Side-chain replacements in a nanobody designed against DmpM

The target was DmpM, the stimulatory component of phenol 2-monooxygenase from Pseudomonas sp.

Target sequence: SSLVYIAFQDNDNARYVVEAIIQDNPHAVVQHHPAMIRIEAEKRLEIRRETVEENLGRAWDVQEMLVDVITIGGNVDEDDDRFVLEWKN

Starting nanobody (VHH), numbered sequentially along the chain: EVQLVESGGGLVQPGGSLRLSCAASGFSVNSYVMSWVRQAPGKGLEWIGRIVTPRFTQYNPSLQSLVTISRDNSKNTLYLQMNSLRAEDTATYYCARPTEEGFGKFYWGQGTTVTVSS

Here is the predicted structure of the unmutated complex.
Amino acid sequence: SSLVYIAFQDNDNARYVVEAIIQDNPHAVVQHHPAMIRIEAEKRLEIRRETVEENLGRAWDVQEMLVDVITIGGNVDEDDDRFVLEWKN
Amino acid sequence: EVQLVESGGGLVQPGGSLRLSCAASGFSVNSYVMSWVRQAPGKGLEWIGRIVTPRFTQYNPSLQSLVTISRDNSKNTLYLQMNSLRAEDTATYYCARPTEEGFGKFYWGQGTTVTVSS
């Protein structure tokens, strides 16, 4: 499968990140479960610092979301401005 | 199929160090969250820590000065380095990976037993 995924503990801070992911990844599918929000996408999913900061209304570091991450599936490529999950064939 | 096989346990003297290994097959250790957990005889599971990305690792605060989690992609292996071992560190140590569904469900290894005794 070429699906990448990331799942967050369902809390207020994670929801702002999820909204940013939806804005920047129109191909992503969001699944709500008890206490968890799961996001899947074909091949690639990108989380952009700028979009998260706009949603939160404050400065935000990519590392902040990782405390709320339950599970990931995909190769991680990240820098100060973005966090990318993708599979390489 | 997903498999995890721990190794490197054994008898060690108090104050000693030990590195445990978790050989993975069926997936790349670099693409998933990986965790170490232990169970002392007659006790419940105790979380040791997890590695989420190459640069983000979280530890149980009570253990963080004593343990280090790392991965070696070329060997598809997760490691747990333990230092300054004490009798209370006697336990079976397990590595774990969350299932694709996530929350509360894990693939587990069989465990490797560490005994700290003089």
């Amino acid at each position: 499968s070429s699906l990448v995924y990331i799942a967050f503990q369902d809390n207020d801070n994670a929801r702002y990140v999820v909204e940013a992911i939806i804005q920047d990844n129109p191909h992503a599918v969001v699944q709500h479960h008890p206490a968890m929000i799961r996001i899947e996408a074909e091949k690639r999913l990108e989380i952009r610092r700028e979009t998260v900061e706009e949603n939160l209304g404050r400065a935000w570091d990519v590392q902040e979301m990782l405390v709320d991450v339950i599970t990931i599936g995909g190769n991680v490529d990240e820098d100060d401005d973005r966090f990318v999950l993708e599979w390489k064939n | 199929e997903v498999q995890l096989v721990e190794s490197g346990g054994g008898l060690v003297q108090p104050g000693g160090s030990l590195r445990l290994s978790c050989a993975a097959s069926g997936f790349s250790v670099n693409s998933y969250v990986m965790s170490w957990v232990r169970q002392a005889p007659g006790k419940g599971l105790e979380w040791i820590g997890r590695i989420v990305t190459p640069r983000f690792t979280q530890y149980n605060p009570s253990l963080q000065s004593l343990v280090t989690i790392s991965r070696d992609n070329s060997k598809n292996t997760l490691y747990l380095q333990m230092n300054s071992l004490r009798a209370e560190d006697t336990a079976t140590y397990y590595c774990a990976r969350p299932t694709e569904e996530g929350f509360g469900k894990f693939y587990w290894g069989q465990g490797t037993t560490v005994t700290v005794s003089s």

All structures and binding effects described here came from computation rather than measurement.

Step 1. The binder was changed by S31A+P54A+F103L, and a large enhancement of predicted binding followed. In CDR1, Ala31 kept the backbone hydrogen bond to target Gly74 and lay against Gly74, Asn75 and Trp87. The serine's hydrogen bond to target Asn75 was lost, but binder Asn30 supplied another. In CDR3, Leu103 met target Met36, whereas phenylalanine had met Ile70. Position 54 in CDR2 made no lasting contact in either form. No single replacement could be credited, and all three entered the running best.

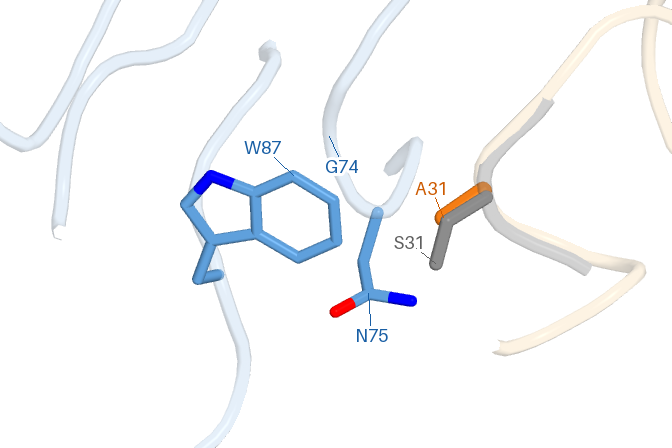
S31A beside target Gly74, Asn75 and Trp87, with the old side chain in gray, the new one in orange and target residues in blue. Here and below, any dashes link polar atoms that lie close in one sampled model; the discussion ignores those that don't recur across predictions.

Step 2. With S28D+T99P+F106Y, predicted affinity rose slightly. Binder Ser28 had lacked a steady partner, whereas Asp28 hydrogen-bonded to target Asn75, taking over from binder Asn30. A carboxylate is a good acceptor for an amide, which may have helped. Pro99, like the threonine, only grazed target Thr71, and position 106 stayed out of the interface. This design became the running best.

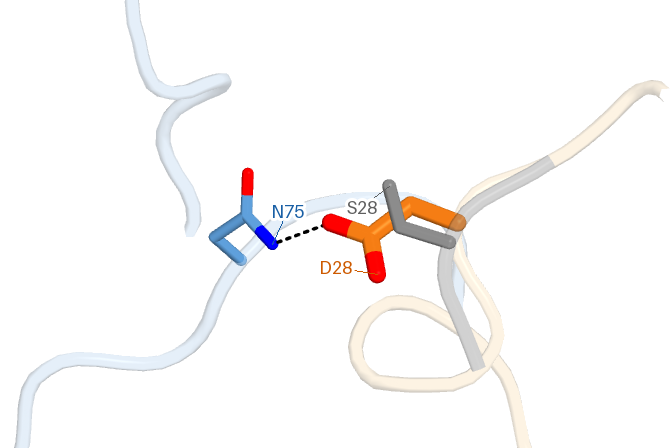
S28D with target Asn75.

Step 3. For Q58S+L103Y, the computed binding outlook was neutral. Tyr103 reached target His33 as well as Met36, but Ser58 gave up a faint contact with target Val67. Binder Thr53 also lost its packing against target Leu66 and its hydrogen bond to Glu78. Gains and losses may have cancelled, and the running best was unchanged.

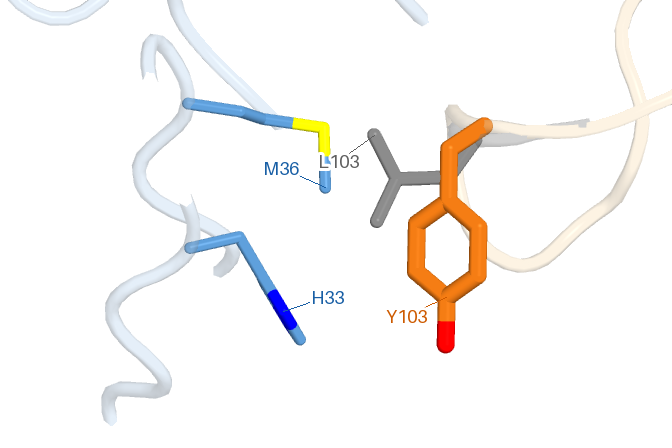
L103Y with target His33 and Met36.

Step 4. The replacement V33W brought a large impairment of predicted binding. Val33 had rested on Thr71 and Ile72 in a target strand, and with tryptophan the binder could no longer be placed reliably. The indole was probably too bulky for a position so close to that strand. Valine was retained.

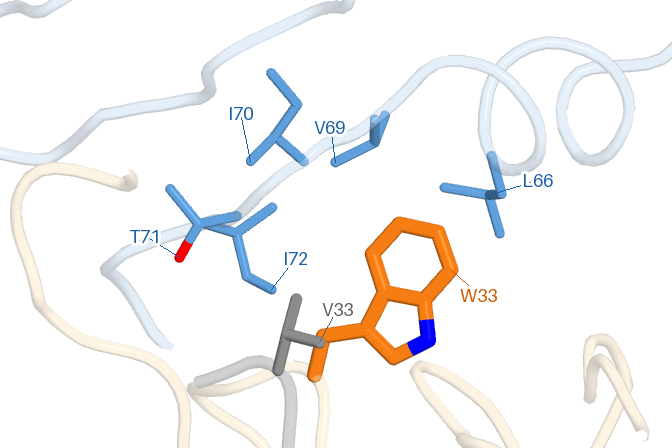
V33W with target Leu66, Val69, Ile70, Thr71 and Ile72.

Step 5. With R50Y+E101Y+G102M, modelled affinity fell sharply. Arg50 had hydrogen-bonded to the backbone of target Leu66 and Val69, an arrangement that a tyrosine hydroxyl would struggle to reproduce. Binder Glu101 and Gly102 had made only light contacts around target Met36. The variant's binding geometry was uncertain, so the loss could not be traced to any one replacement, and none was kept.

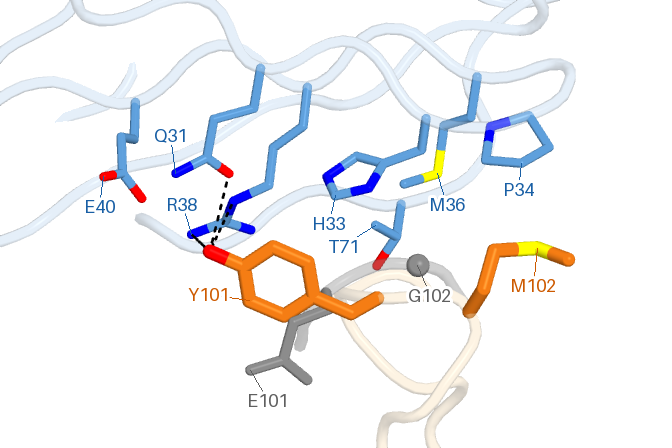
E101Y+G102M with target residues including His33, Met36, Arg38 and Thr71.

Step 6. The predicted outlook for V33M+F56L was strongly negative. Met33 added target Val69 to the valine's contacts, while Leu56 left target Val67 and reached Val62, Glu78 and Phe83. Binder Arg55 gained salt bridges to target Glu78 and Asp80, but binder Thr53 came away from target Leu66 and Phe83. The contacts did not readily explain so large a loss, although the altered seating of CDR2 may have contributed. Both replacements were discarded.

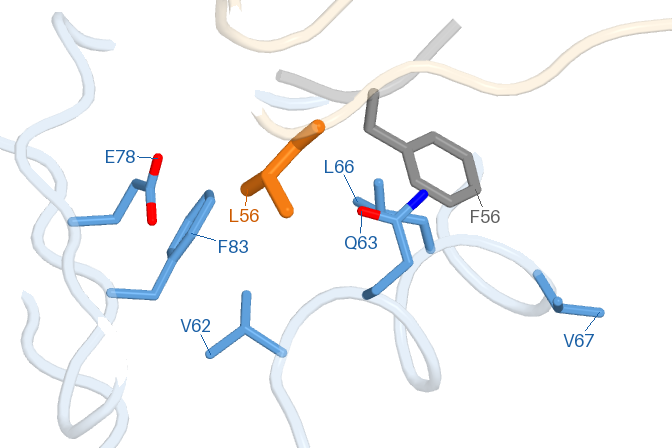
F56L with target Val62, Gln63, Leu66, Val67, Glu78 and Phe83.

Step 7. The binder was changed by D28T+V52M+G102Y, and predicted binding was greatly impaired. Previously, Asp28 had bonded to target Asn75, Val52 had lain against target Val69, and Gly102 had skimmed target Met36, Ile70 and Thr71. No dependable model of the new contacts emerged. Crowding by the larger side chains at 52 and 102 was one plausible cause. The running best stood.

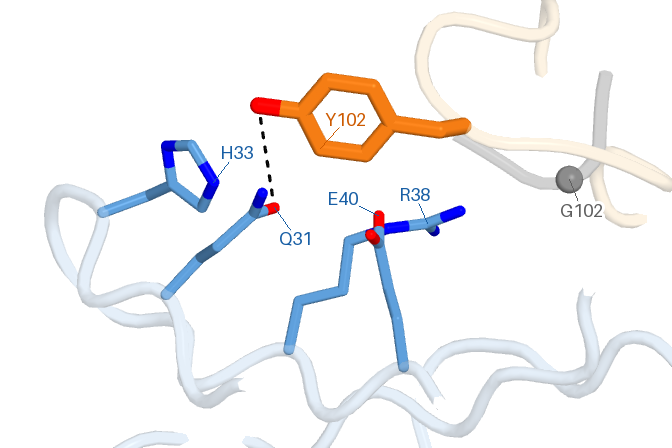
G102Y with target Gln31, His33, Arg38 and Glu40, the old binder superimposed on the new pose.

Step 8. With F56N+P99E+E100F, predicted affinity stayed about where it was. Asn56 lost the ring's contact with target Val67 but remained on Leu66 and hydrogen-bonded to Gln63. Phe100 kept the backbone hydrogen bond to target Arg38 and spread from Tyr5 onto Leu3 and Arg38, while Glu99 only brushed target Thr71. A bond made through the main chain can survive a change of side chain, which may explain the tolerance at position 100. Nothing was carried forward.

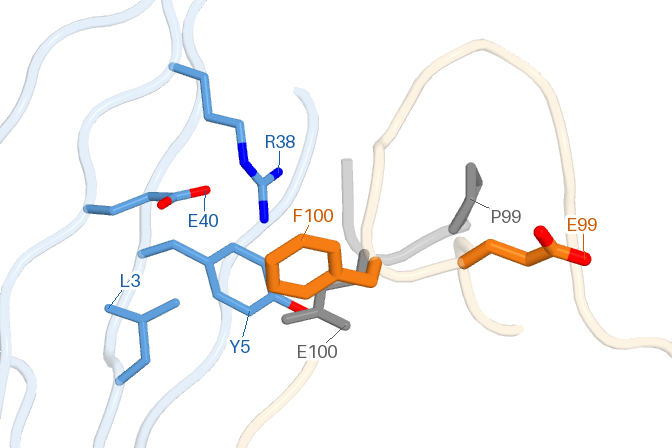
P99E+E100F with target Leu3, Tyr5, Arg38 and Glu40.

Step 9. For A31N, the computed outlook was strongly negative. Ala31 had nestled among target Gly74, Asn75 and Trp87, its backbone bonded to that of Gly74. With asparagine, no well-defined complex was obtained. Because serine and alanine had both been accommodated, the likely explanation was that a larger side chain kept the two backbones apart. Alanine was retained.

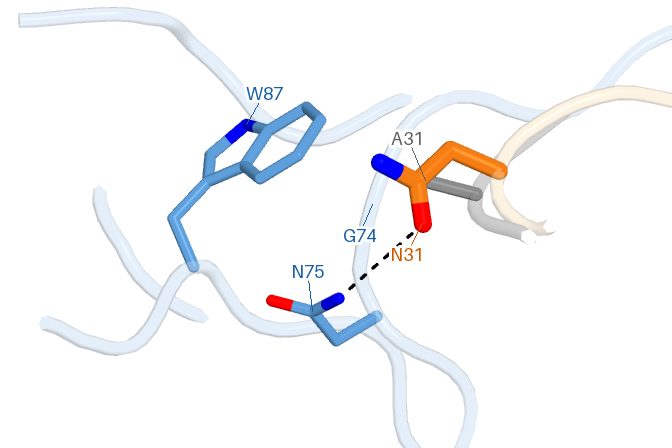
A31N with target Gly74, Asn75 and Trp87.

Step 10. The replacements V52M+P98S+G102I led to a large impairment of modelled binding. Met52 extended from target Val69 to Leu66 and Ile72, Ser98 exchanged packing on target Thr71 for a hydrogen bond, and Ile102 pressed against target His33, Met36 and Arg38. However, binder Val33 lost target Ile72, and binder Arg50 and Thr53 both let go of target Leu66, with the arginine gaining a bond to the Ile70 backbone. The added bulk may have made its contacts at the expense of the existing fit. The variant was set aside.

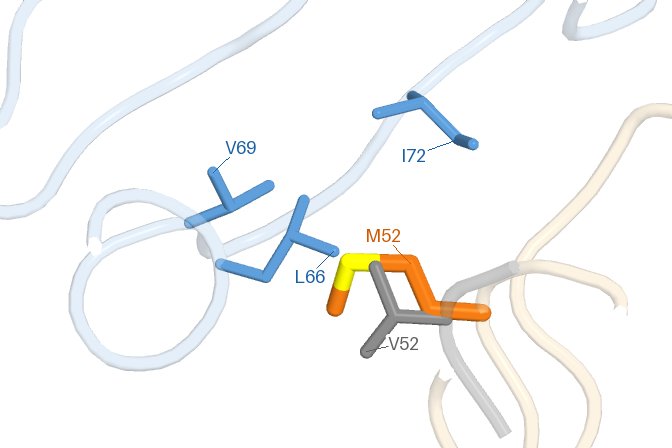
V52M with target Leu66, Val69 and Ile72.

Step 11. With Y32W+R55A+F56N, expected affinity fell steeply. Tyr32 had covered target Gly73 and Trp87, Arg55 had leaned on target Glu78, and Phe56 had lain along the target helix at Gln63, Leu66 and Val67. The new pose was too uncertain to interpret. Since F56N had been tolerated in step 8, albeit in different company, suspicion fell on the bulky Trp32 or on the combined trimming of CDR2. The running best was unchanged.

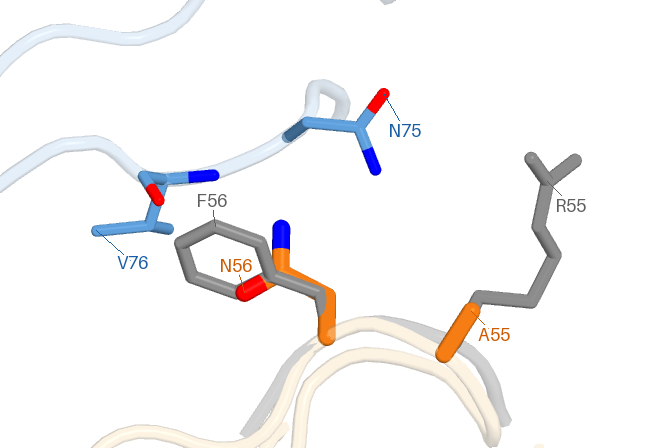
R55A+F56N with target Asn75 and Val76, the old binder superimposed on the new pose.

Step 12. The predicted binding outlook for R55Y was neutral. Arginine had packed against target Glu78, whereas tyrosine made only glancing contact with Gln63 and Glu78. Elsewhere, binder Glu101 gained a salt bridge to target Arg38. A positive charge at 55 thus appeared dispensable, but Arg55 remained in the running best.

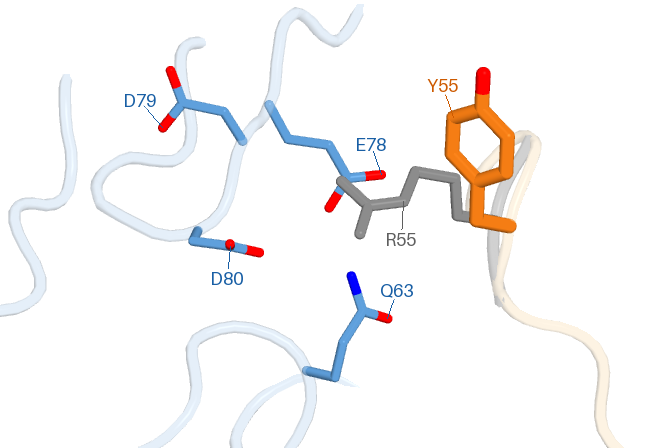
R55Y with target Gln63, Glu78, Asp79 and Asp80.

Step 13. The binder was changed by E101D, and predicted binding was enhanced. The replacement kept the negative charge and shortened the side chain by one methylene group. Both residues made only marginal contact with target Met36 and Arg38, so the contacts did not explain the gain. Asp101 joined the running best.

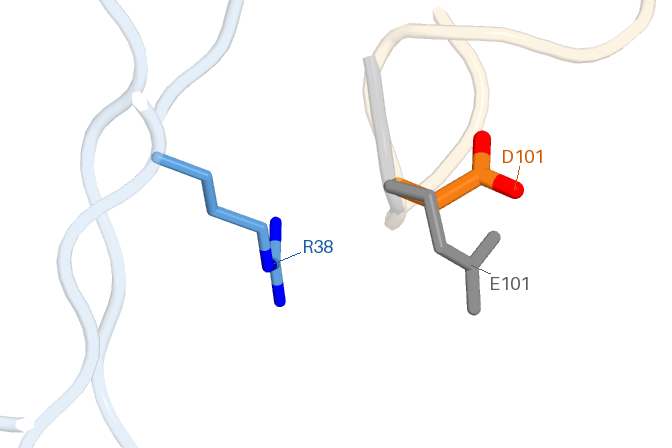
E101D with target Arg38.

Step 14. With R50L+V52I+L103Q, computed affinity fell. Arg50 had been donating hydrogen bonds to the backbone of target Leu66, Val67 and Val69, and leucine, whose side chain has no donor, found no stable partner. Ile52 and Gln103 kept their predecessors' contacts, although binder Val33 lost target Ile72 and binder Thr53 lost target Leu66. Removal of the arginine was the likeliest cause, though it was not tested alone. The replacements were dropped.

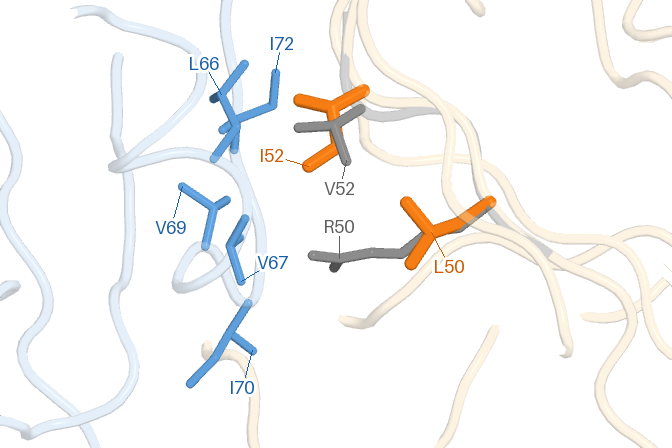
R50L+V52I with target Leu66, Val67, Val69, Ile70 and Ile72.

Step 15. For D28T+P98Q+E100D, the modelled outlook was negative. Thr28 ceded the hydrogen bond with target Asn75 to binder Asn30. Gln98 traded the proline's packing on target Thr71 for a bond to the Ile70 backbone, and Asp100 added a bond to target Tyr5. Meanwhile, binder Val52 lifted off target Leu66 and Val69. The new polar bonds, which carry a cost in displaced water, may not have repaid the lost packing. The running best stood.

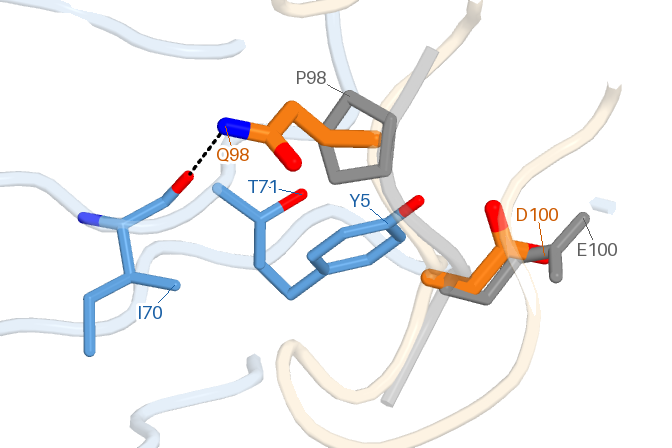
P98Q+E100D with target Tyr5, Ile70 and Thr71.

Step 16. The replacements Y32H+V33I enhanced predicted binding. His32 exchanged the tyrosine's packing on target Gly73 and Trp87 for a hydrogen bond to the Ile72 backbone. Ile33 held target Thr71 and Ile72 and also reached Val69, which binder Val52 released. Methionine had made the same contacts in step 6, so any benefit at 33 probably depended on a compact, beta-branched shape. The two effects could not be separated, and both replacements were kept.

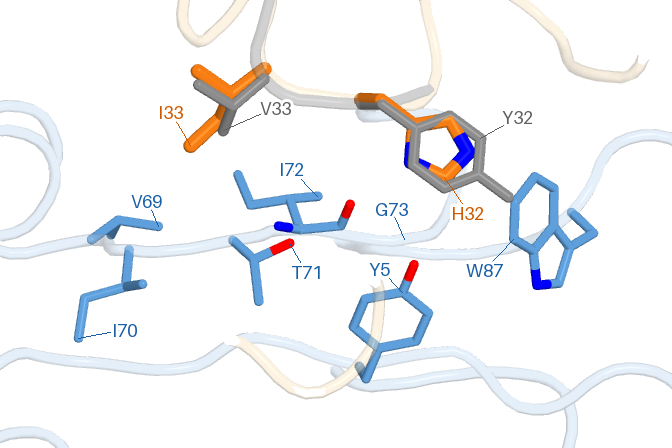
Y32H+V33I with target residues including Val69, Thr71, Ile72, Gly73 and Trp87.

The best design overall was that of step 16, which carried S28D+S31A+Y32H+V33I+P54A+T99P+E101D+F103L+F106Y. It was predicted to bind far better than the starting nanobody, and its interface was modelled with confidence.

Final sequence: EVQLVESGGGLVQPGGSLRLSCAASGFDVNAHIMSWVRQAPGKGLEWIGRIVTARFTQYNPSLQSLVTISRDNSKNTLYLQMNSLRAEDTATYYCARPPEDGLGKYYWGQGTTVTVSS

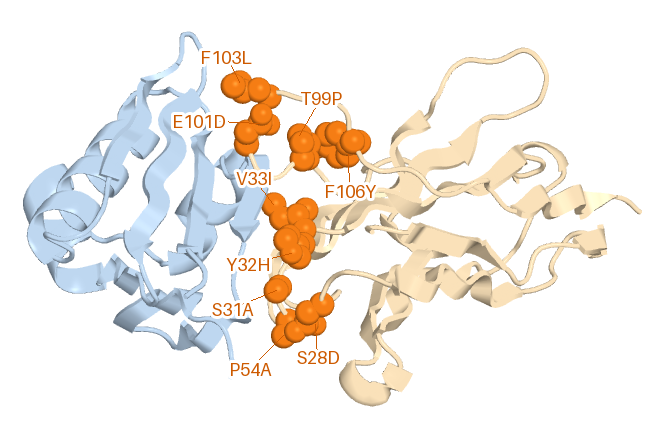
The final complex, with the target in pale blue, the binder in pale orange and side chains that differ from the start as orange spheres.

Taken together, the predictions favored a binder that fitted closely along target Val69 to Asn75 and hydrogen-bonded to the exposed backbone there. In CDR1, this meant an acceptor such as aspartate at 28 for target Asn75, a very small residue at 31 against target Gly74, and histidine at 32 paired with a beta-branched aliphatic residue at 33. In CDR2, the favored designs used Arg50 as a donor to the backbone of target Leu66 and Val69, Val52 and Phe56 as nonpolar cover for the target helix, and Thr53 to meet target Val76, Glu78 and Phe83. In CDR3, they placed Pro98 and Pro99 at target Thr71, the backbone of residue 100 at target Arg38, and Leu103 on target His33 and Met36, with aspartate preferred over glutamate at 101.

Binder positions 55, 56 and 100 tolerated quite different side chains in some settings. The predictions most clearly disfavored asparagine at 31 and tryptophan at 33. On the weaker evidence of combined replacements, they also disfavored removing Asp28, Arg50 or Pro98, placing methionine at 33 or 52, and putting a bulky residue in place of Gly102.